The target was an MPN domain-containing protein from Sphingomonas, possibly a single domain of it.

Target sequence: MAVILLPEQAGTVLGSSADAIMLFAPLLENLTSEVLQIAHVDPAGALLGLSEAIIGDQDGVDLPIRGIVRDAVLLDASGVILAHNHPSGDPTPSRADLGATRRLGTALRALDIRIVDHLVCGGGHWRSFRALGLL

Starting nanobody sequence: QVKLEESGGGLVQAGGSLRLSCAASGRRSKVLNDGWFRQTPGKERELVAAISVILGLKHYADSVKGRFTISRDNAKSTVYLQMNSLKPEDTAVYYCAALYTTPEGTYWGPGTQVTVSS

The two are predicted to dock like this:
């Protein structure tokens, strides 16, 4: 999985959901399928890099846990921030989203890496797993 | 250091148009992304539109897509929101936001009221 980071993005602090929404929103526009974006951050919330976007299928999102863990380790990340879209227009996290996020969290926690937040965009509305108490 | 100031708000009849501007001054780091949020009393701010400065990619809330256009004049460090076909539900305080490279992430303007009468 390729790690993509524009030089201008390095060091940007993603200290709130608004910061993360500002970063991810232009990357999730005009999509007809579910796409997952992953930001890797240091302990202060500073952006270390983005994983290659992950395109989901009709049956839901299987997170490539190995690839995410690899990128996080290579970047020496202490946290990850996830964002994905729902083409349906409903930003409500699905049961599949919850399960996939929990599985990833278990794998990352073994390495002292946490999921800082998981954002869902649908219809231009955003929901935060953290704000909803799902993390 | 960075100061954002919105202008262009006001009262307009349904079906009308307004153009919001947000001028940035005093910044030392590069802007990565600009956005417009709005807030009605008792609700949290919601994203209306965003633009990646470097990539030129744009995002819109579905409720405004096709009616609102975000744009940026890099030379003037100014971001715009053209709002057409306004509806009473667009009534809100509109805030510009700018995501900068370190140290502080997102800076916010003080907001400008947009009121759309029926």
């Amino acid at each position: 999985m390729a790690v993509i980071l524009l030089p201008e993005q390095a060091g940007t602090v993603l200290g709130s959901s608004a910061d993360a929404i500002m970063l991810f929103a232009p990357l999730l526009e005009n999509l007809t399928s579910e796409v997952l974006q992953i930001a890797h951050v240091d302990p202060a919330g500073a952006l270390l890099g983005l994983s290659e976007a992950i395109i989901g299928d009709q049956d839901g999102v299987d997170l490539p846990i190995r690839g995410i863990v690899r990128d996080a380790v290579l970047l020496d990340a202490s946290g990850v921030i996830l964002a994905h879209n729902h083409p349906s227009g409903d930003p409500t996290p699905s049961r599949a989203d919850l399960g996939a996020t929990r599985r990833l969290g278990t794998a990352l926690r073994a390495l002292d890496i946490r999921i800082v937040d998981h954002l869902v965009c649908g219809g231009g509305h955003w929901r935060s797993f953290r704000a909803l108490g799902l993390l | 250091q960075v100061k954002l100031e919105e202008s262009g708000g006001g009262l307009v009849q349904a079906g009308g148009s307004l153009r919001l501007s947000c001028a940035a001054s005093g910044r030392r780091s590069k802007v990565l992304n600009d956005g417009w949020f709005r807030q009605t009393p008792g609700k949290e701010r919601e994203l209306v539109a965003a633009i990646s400065v470097i990539l030129g990619l744009k995002h819109y809330a579905d409720s405004v897509k096709g009616r609102f256009t975000i744009s940026r004049d890099n030379a003037k460090s100014t971001v715009y929101l053209q709002m057409n076909s306004l509806k009473p539900e667009d009534t809100a305080v509109y805030y510009c936001a700018a995501l900068y490279t370190t140290p502080e992430g997102t800076y916010w303007g003080p907001g400008t009221q947009v009121t759309v009468s029926s």

The site centred on a helical stretch from Ala18 to Leu27, where Met22 and Pro26 offered nonpolar surface. Target residues Glu8 to Val13 and loop residues such as Glu29 and Gly123 completed it. The nanobody, numbered sequentially here, engaged the site with all three CDR loops and part of its framework. Nothing was measured in a lab; every structure and outcome was a computed prediction. Each mutant was compared with its parent, the best design up to that point.

The first mutant changed Lys30 to Ser in CDR1 and Thr106 to Ile in CDR3, and predicted affinity stayed about level. Ser30 hydrogen-bonded to target Glu8, which the lysine had only grazed, and the binder's Tyr100 backbone gained a bond to target Thr12. Ile106 rested against target Ala18 and Asp19 but lost threonine's hydrogen bonds to Asp19. Gains and losses may have cancelled, and the parent was kept.

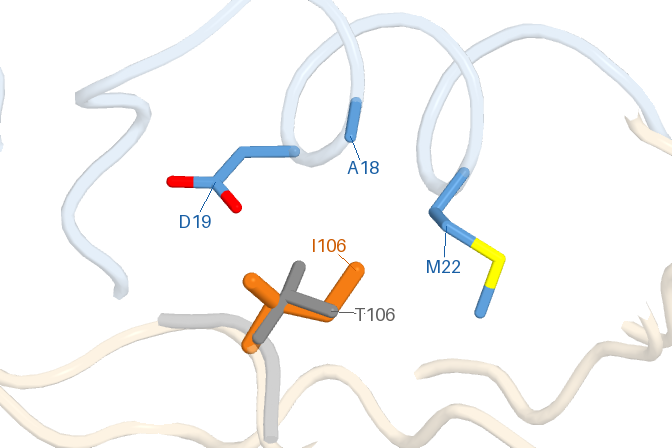
Thr106 to Ile beside target Ala18, Asp19 and Met22, with the old side chain gray, the new one orange and the target blue. These views use one predicted model apiece and draw its polar contacts as dashes; a bond that most other predictions lack is treated as absent in the text.

Gly35 to Leu in CDR1, with Leu57 to Met in CDR2, was predicted to impair binding severely. Gly35 had lain close to target Met22, and Leu57 against target Pro26. The mutant could not be placed reliably on the target. Leucine may have been too bulky for the glycine's space, though neither substitution was tested alone.

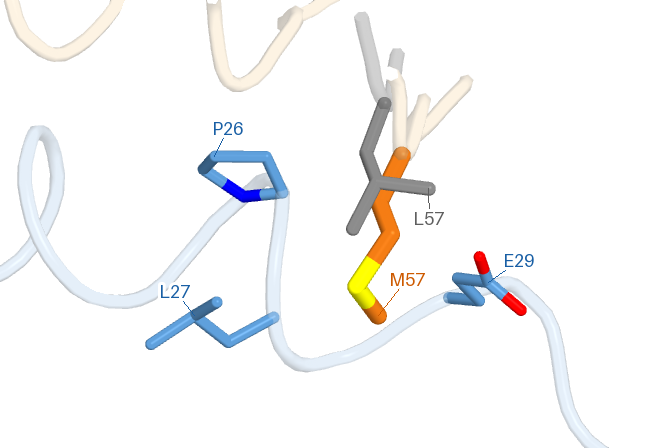
Leu57 to Met near target Pro26, Leu27 and Glu29.

With Asp34 to His and Gly35 to Arg in CDR1, plus Thr102 to Glu in CDR3, predicted affinity decreased sharply. Binder positions 34 and 35 had bordered target Met22, while Thr102 had leaned on target Gly11. No dependable complex emerged, but a long, charged arginine plausibly fitted poorly beside the methionine.

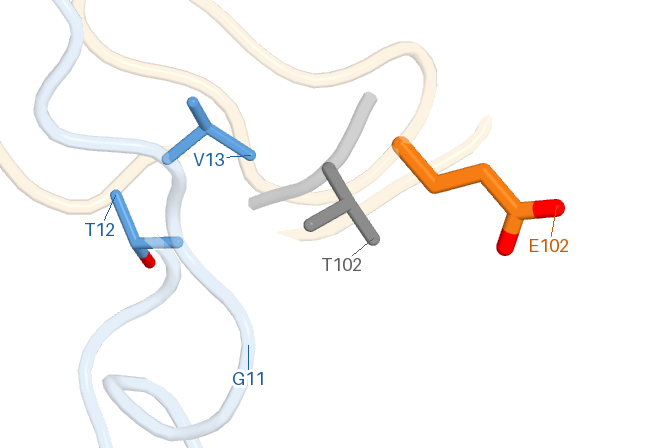
Thr102 to Glu, overlaid on the parent's pose, with target Gly11, Thr12 and Val13.

Changing Leu99 to Ala and Tyr100 to Lys in CDR3 greatly decreased predicted affinity and left the binding mode uncertain. Leu99 had packed against target Thr12 and Asp19, whereas Tyr100 only brushed Thr12. Alanine would probably leave much of the leucine's space empty.

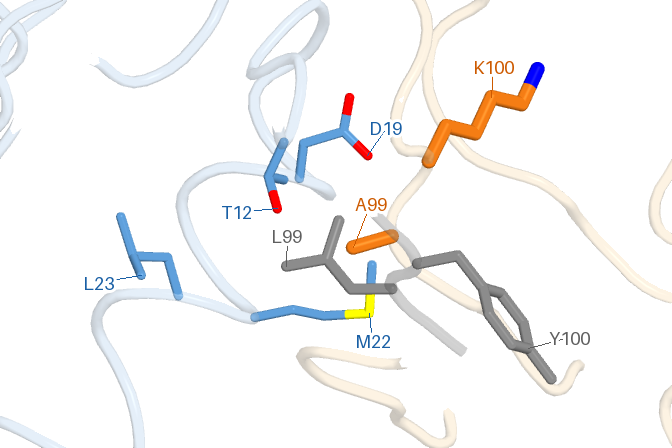
Leu99 to Ala and Tyr100 to Lys with target Thr12, Asp19, Met22 and Leu23.

Leu32 to Asn in CDR1 and Thr101 to Tyr in CDR3 were together predicted to impair binding heavily. Leu32 had covered target Glu8, Gln9 and Thr12, and Thr101 had lightly met Glu8 and Thr12. Without a trustworthy structure, lost nonpolar contact and crowding by the tyrosine both remained possible causes.

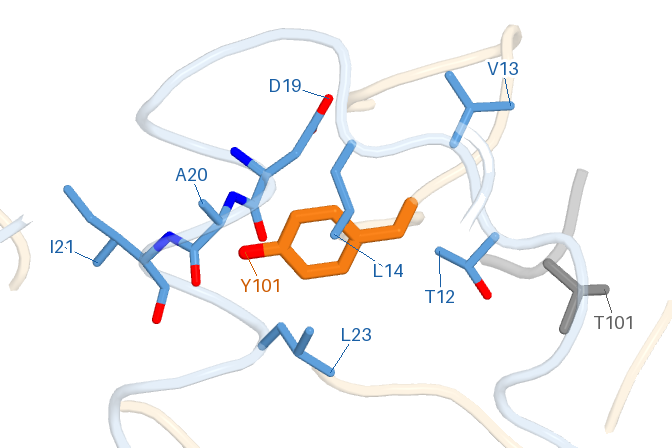
Thr101 to Tyr, overlaid on the parent's pose, near target Thr12, Val13 and Asp19.

A large decrease in predicted affinity followed Leu55 to Phe in CDR2 and Leu99 to Gly in CDR3. Leu55 had only skimmed target Leu6 and Leu27, while glycine removed the side chain that met target Thr12 and Asp19. The complex was again uncertain, consistent with a need for bulk at binder position 99.

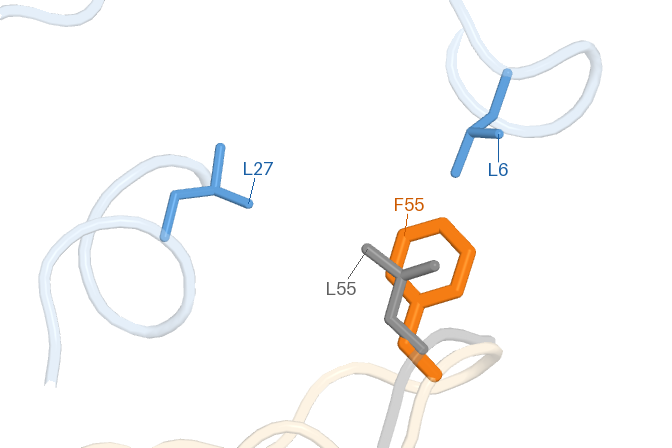
Leu55 to Phe, overlaid on the parent's pose, with target Leu6 and Leu27.

The mutant carrying Asn33 to Gly in CDR1 and His59 to Thr in CDR2 had far lower predicted affinity. Asn33 had hydrogen-bonded to the backbone of target Met22, and His59 to target Glu29 and the Ala25 backbone. No reliable arrangement was found, perhaps because the shorter replacements could not reach those partners.

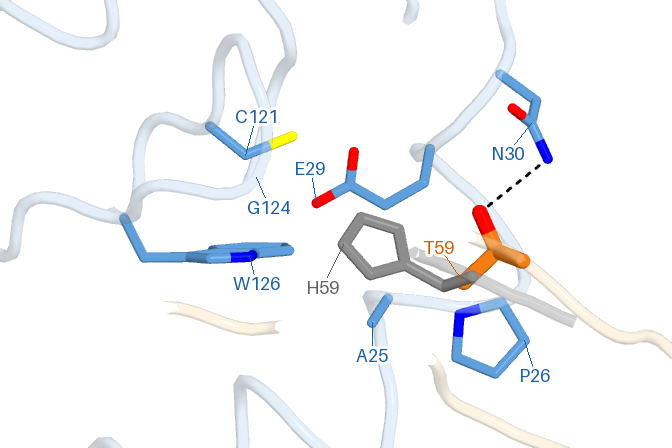
His59 to Thr among target Ala25, Pro26, Glu29 and Trp126.

Leu32 to Tyr, Leu55 to Ile and Gly105 to Asn, one in each CDR, were predicted to impair binding greatly. Tyrosine may have overfilled the leucine's place against target Glu8, Gln9 and Thr12, or asparagine may have crowded target Val13 and Asp19 beside the former glycine. The modelled complex was too uncertain to tell.

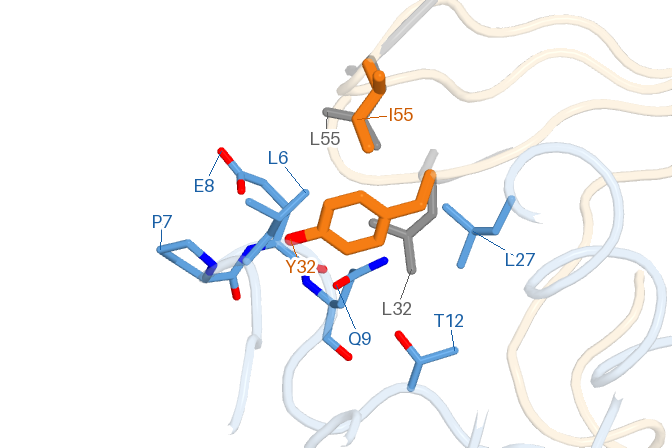
Leu32 to Tyr and Leu55 to Ile, overlaid on the parent's pose, near target Leu6, Glu8, Gln9, Thr12 and Leu27.

Predicted affinity fell steeply with Gly35 to Asp, Ile54 to Thr and Thr102 to Asp, again spanning the CDRs. The original residues had met target Met22, Glu8 and Gly11, respectively. The mutant had no convincing placement, and burying a carboxylate beside the methionine was one plausible cost.

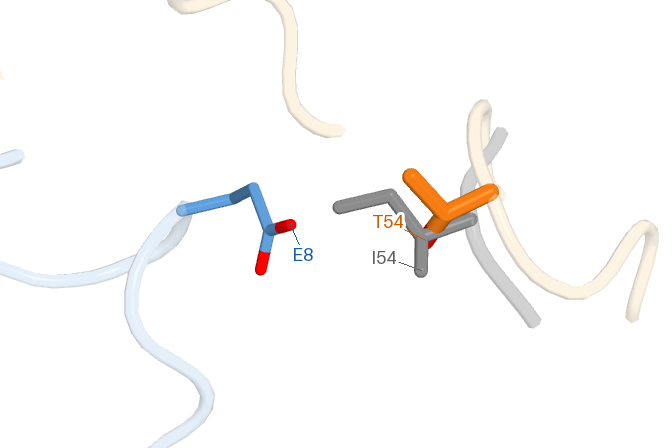
Ile54 to Thr, overlaid on the parent's pose, beside target Glu8.

Tyr100 to Phe and Thr101 to Val in CDR3 increased predicted affinity. Phe100 grazed target Thr12 as the tyrosine had, and Val101 extended its light contact from target Glu8 and Thr12 to Ala10 and Gly11. Framework Trp108 lost its packing against target Ala18. These shifts did not clearly explain the gain, although shedding hydroxyl groups may have made the loop easier to bury. This mutant became the parent.

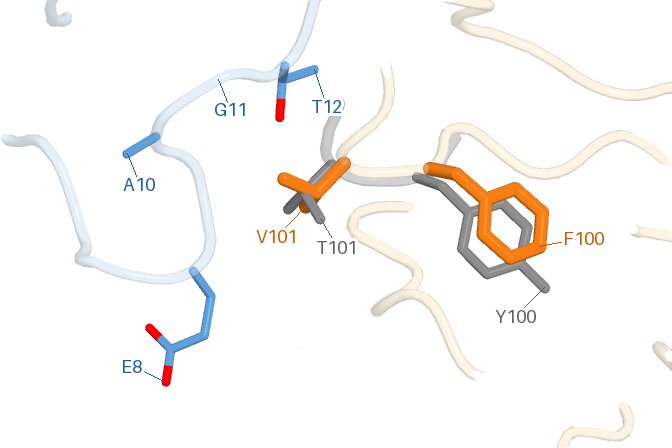
Tyr100 to Phe and Thr101 to Val with target Glu8, Ala10, Gly11 and Thr12.

On that parent, Gly35 to Tyr in CDR1, with Leu55 to Met and His59 to Leu in CDR2, was predicted to impair binding drastically. No reliable complex formed. Leucine could not reproduce histidine's side-chain hydrogen bonding around target Ala25 and Glu29, and tyrosine probably lacked room beside target Met22.

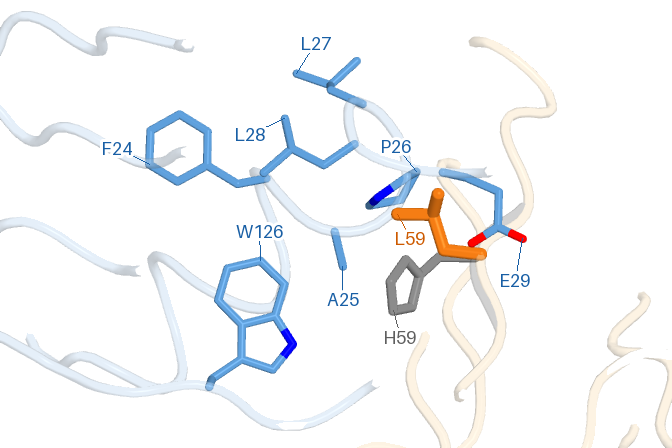
His59 to Leu, overlaid on the parent's pose, near target Ala25, Glu29 and Trp126.

Asn33 to Ser, Leu57 to Ser and Thr102 to Gly, one in each CDR, were predicted to improve binding. Ser33 kept the hydrogen bond to the backbone of target Met22, though not that to Leu23. Ser57 exchanged packing against target Pro26 for a bond to its backbone. Gly102 made backbone-to-backbone bonds with target Gly11 and Val13, where threonine had made only glancing contact. Smaller residues may have let the loops approach the target's main chain, but none could be credited alone. All three were carried forward.

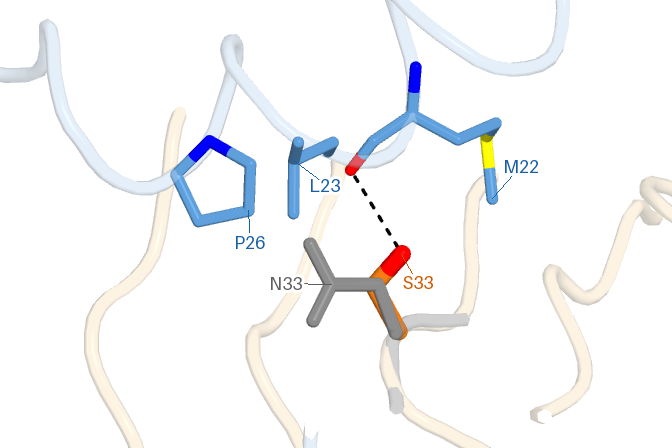
Asn33 to Ser with target Met22, Leu23 and Pro26.

Predicted affinity decreased with Ile54 to Val in CDR2, plus Glu104 to Arg and Thr106 to Ile in CDR3. Val54 still met target Glu8, and Arg104 came only loosely alongside target Asp19. Ile106 kept the backbone bond to Asp19 but lacked threonine's side-chain bond. New contacts elsewhere, including a hydrogen bond from binder His59 to target Trp126, apparently did not compensate.

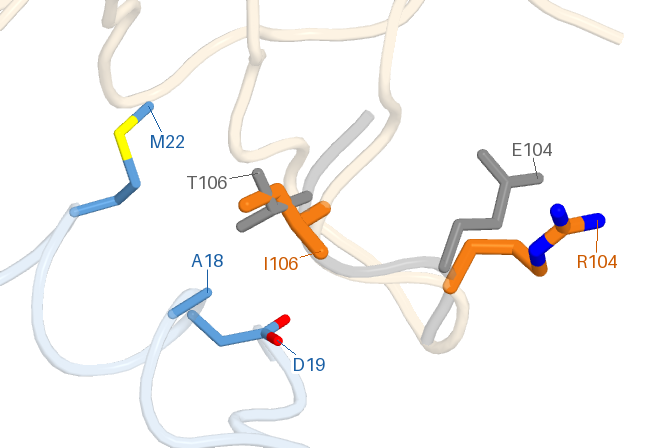
Thr106 to Ile and Glu104 to Arg near target Ala18, Asp19 and Met22.

Combining Arg28 to Ile in CDR1, Ser52 to Leu in CDR2 and Thr106 to Ile also lowered predicted affinity. Position 28 stayed clear of the target, and Ile106 lost the bonds to target Asp19. Leu52 reached beyond target Pro26 to Leu27, but binder Ser57 lost its bond to Pro26, and binder Ile54 and Leu99 lost packing. The larger residue may have displaced its neighbours.

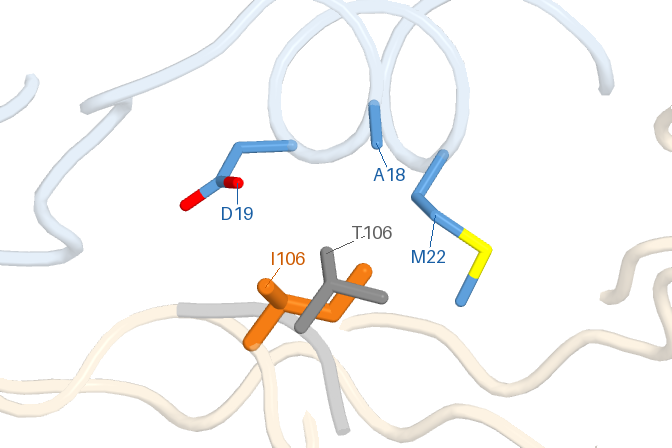
Thr106 to Ile with target Ala18, Asp19 and Met22.

Val31 to Thr in CDR1, paired with Thr106 to Ile, was predicted to impair binding. Neither residue at position 31 made lasting contact with the target. Ile106 packed against target Ala18 and Asp19 and retained the backbone bond, leaving the lost hydroxyl bond to Asp19 as the likeliest cause.

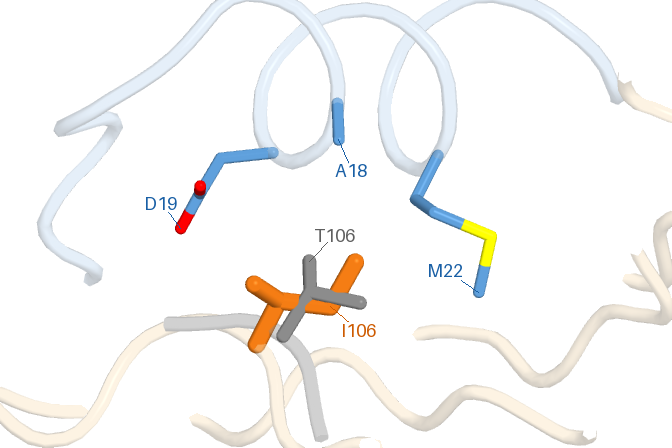
Thr106 to Ile alongside target Ala18, Asp19 and Met22.

Lys58 to Ile in CDR2, with Pro103 to Arg and Thr106 to Ile in CDR3, sharply decreased predicted affinity. Ile58 lost a faint contact with target Pro26, Arg103 settled against target Val13, and the bonds from position 106 to target Asp19 disappeared. The framework gained contacts, however, and the size of the drop was not well explained.

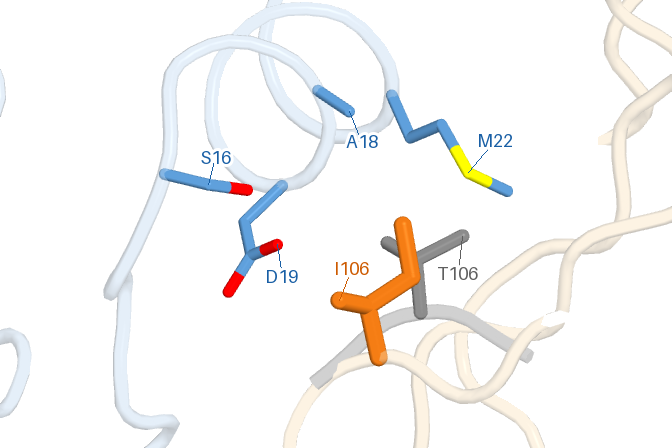
Thr106 to Ile near target Ser16, Ala18, Asp19 and Met22.

Leu32 to His and Ser33 to Glu in CDR1, plus Pro103 to Ala in CDR3, were predicted to impair binding severely and gave no dependable structure. Histidine was a more polar replacement for the leucine lying against target Gln9 and Thr12. Glutamate, long and charged, seemed ill suited to serine's place at the backbone of target Met22.

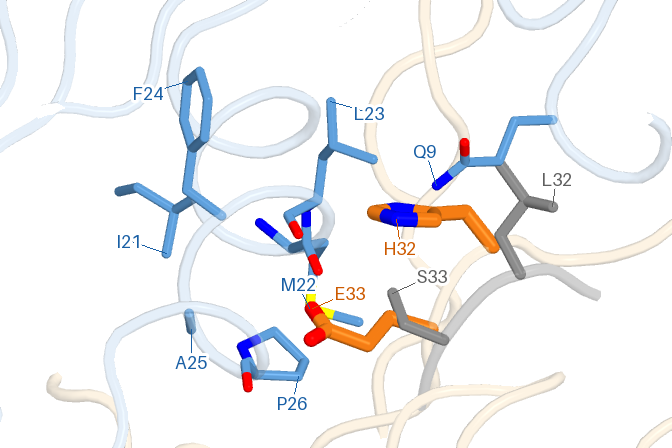
Leu32 to His and Ser33 to Glu, overlaid on the parent's pose, near target Gln9, Met22 and Pro26.

With Leu32 to Val and Ser33 to Tyr in CDR1, and Ser57 to Thr in CDR2, predicted affinity dropped far below the parent's. The serines had bonded to the backbones of target Met22 and Pro26. The mutant's placement was uncertain, but tyrosine may have been too large there, and valine too short to cover target Gln9 and Thr12.

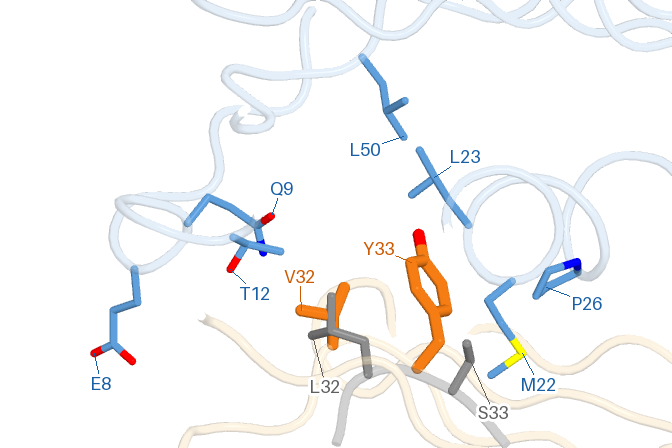
Ser33 to Tyr and Leu32 to Val near target Gln9, Thr12, Met22 and Pro26.

The best design overall carried Asn33 to Ser, Leu57 to Ser, Tyr100 to Phe, Thr101 to Val and Thr102 to Gly. Its predicted affinity was far above the starting nanobody's, and its interface was modelled with confidence.

Final sequence: QVKLEESGGGLVQAGGSLRLSCAASGRRSKVLSDGWFRQTPGKERELVAAISVILGSKHYADSVKGRFTISRDNAKSTVYLQMNSLKPEDTAVYYCAALFVGPEGTYWGPGTQVTVSS

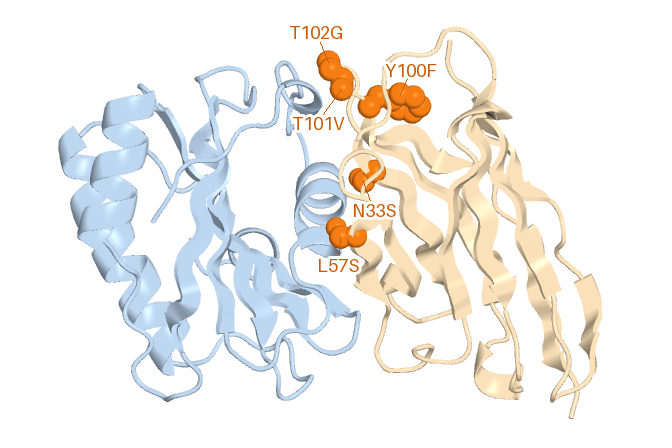
The final complex, with the target pale blue, the binder pale orange and side chains that differ from the start as orange spheres.

The predictions favored a binder that combined nonpolar packing with hydrogen bonds to the target's backbone. Binder Phe37, Ala97 and Leu99 surrounded target Met22, Leu32 covered target Gln9 and Thr12, and the small Ala50 and Ser52 met target Pro26. Serines at binder positions 33 and 57 and glycine at 102 were favored as a group, as were the nonpolar Phe100 and Val101. The acidic target residues Glu29 and Asp19 appeared best served by hydrogen-bond donors, binder His59 and Thr106. Although substitutions were always tested in combination, the predictions argued against enlarging binder Gly35, shrinking Leu99, replacing Leu32 or His59, placing a large side chain at 33, or trading the Thr106 hydroxyl for nonpolar bulk.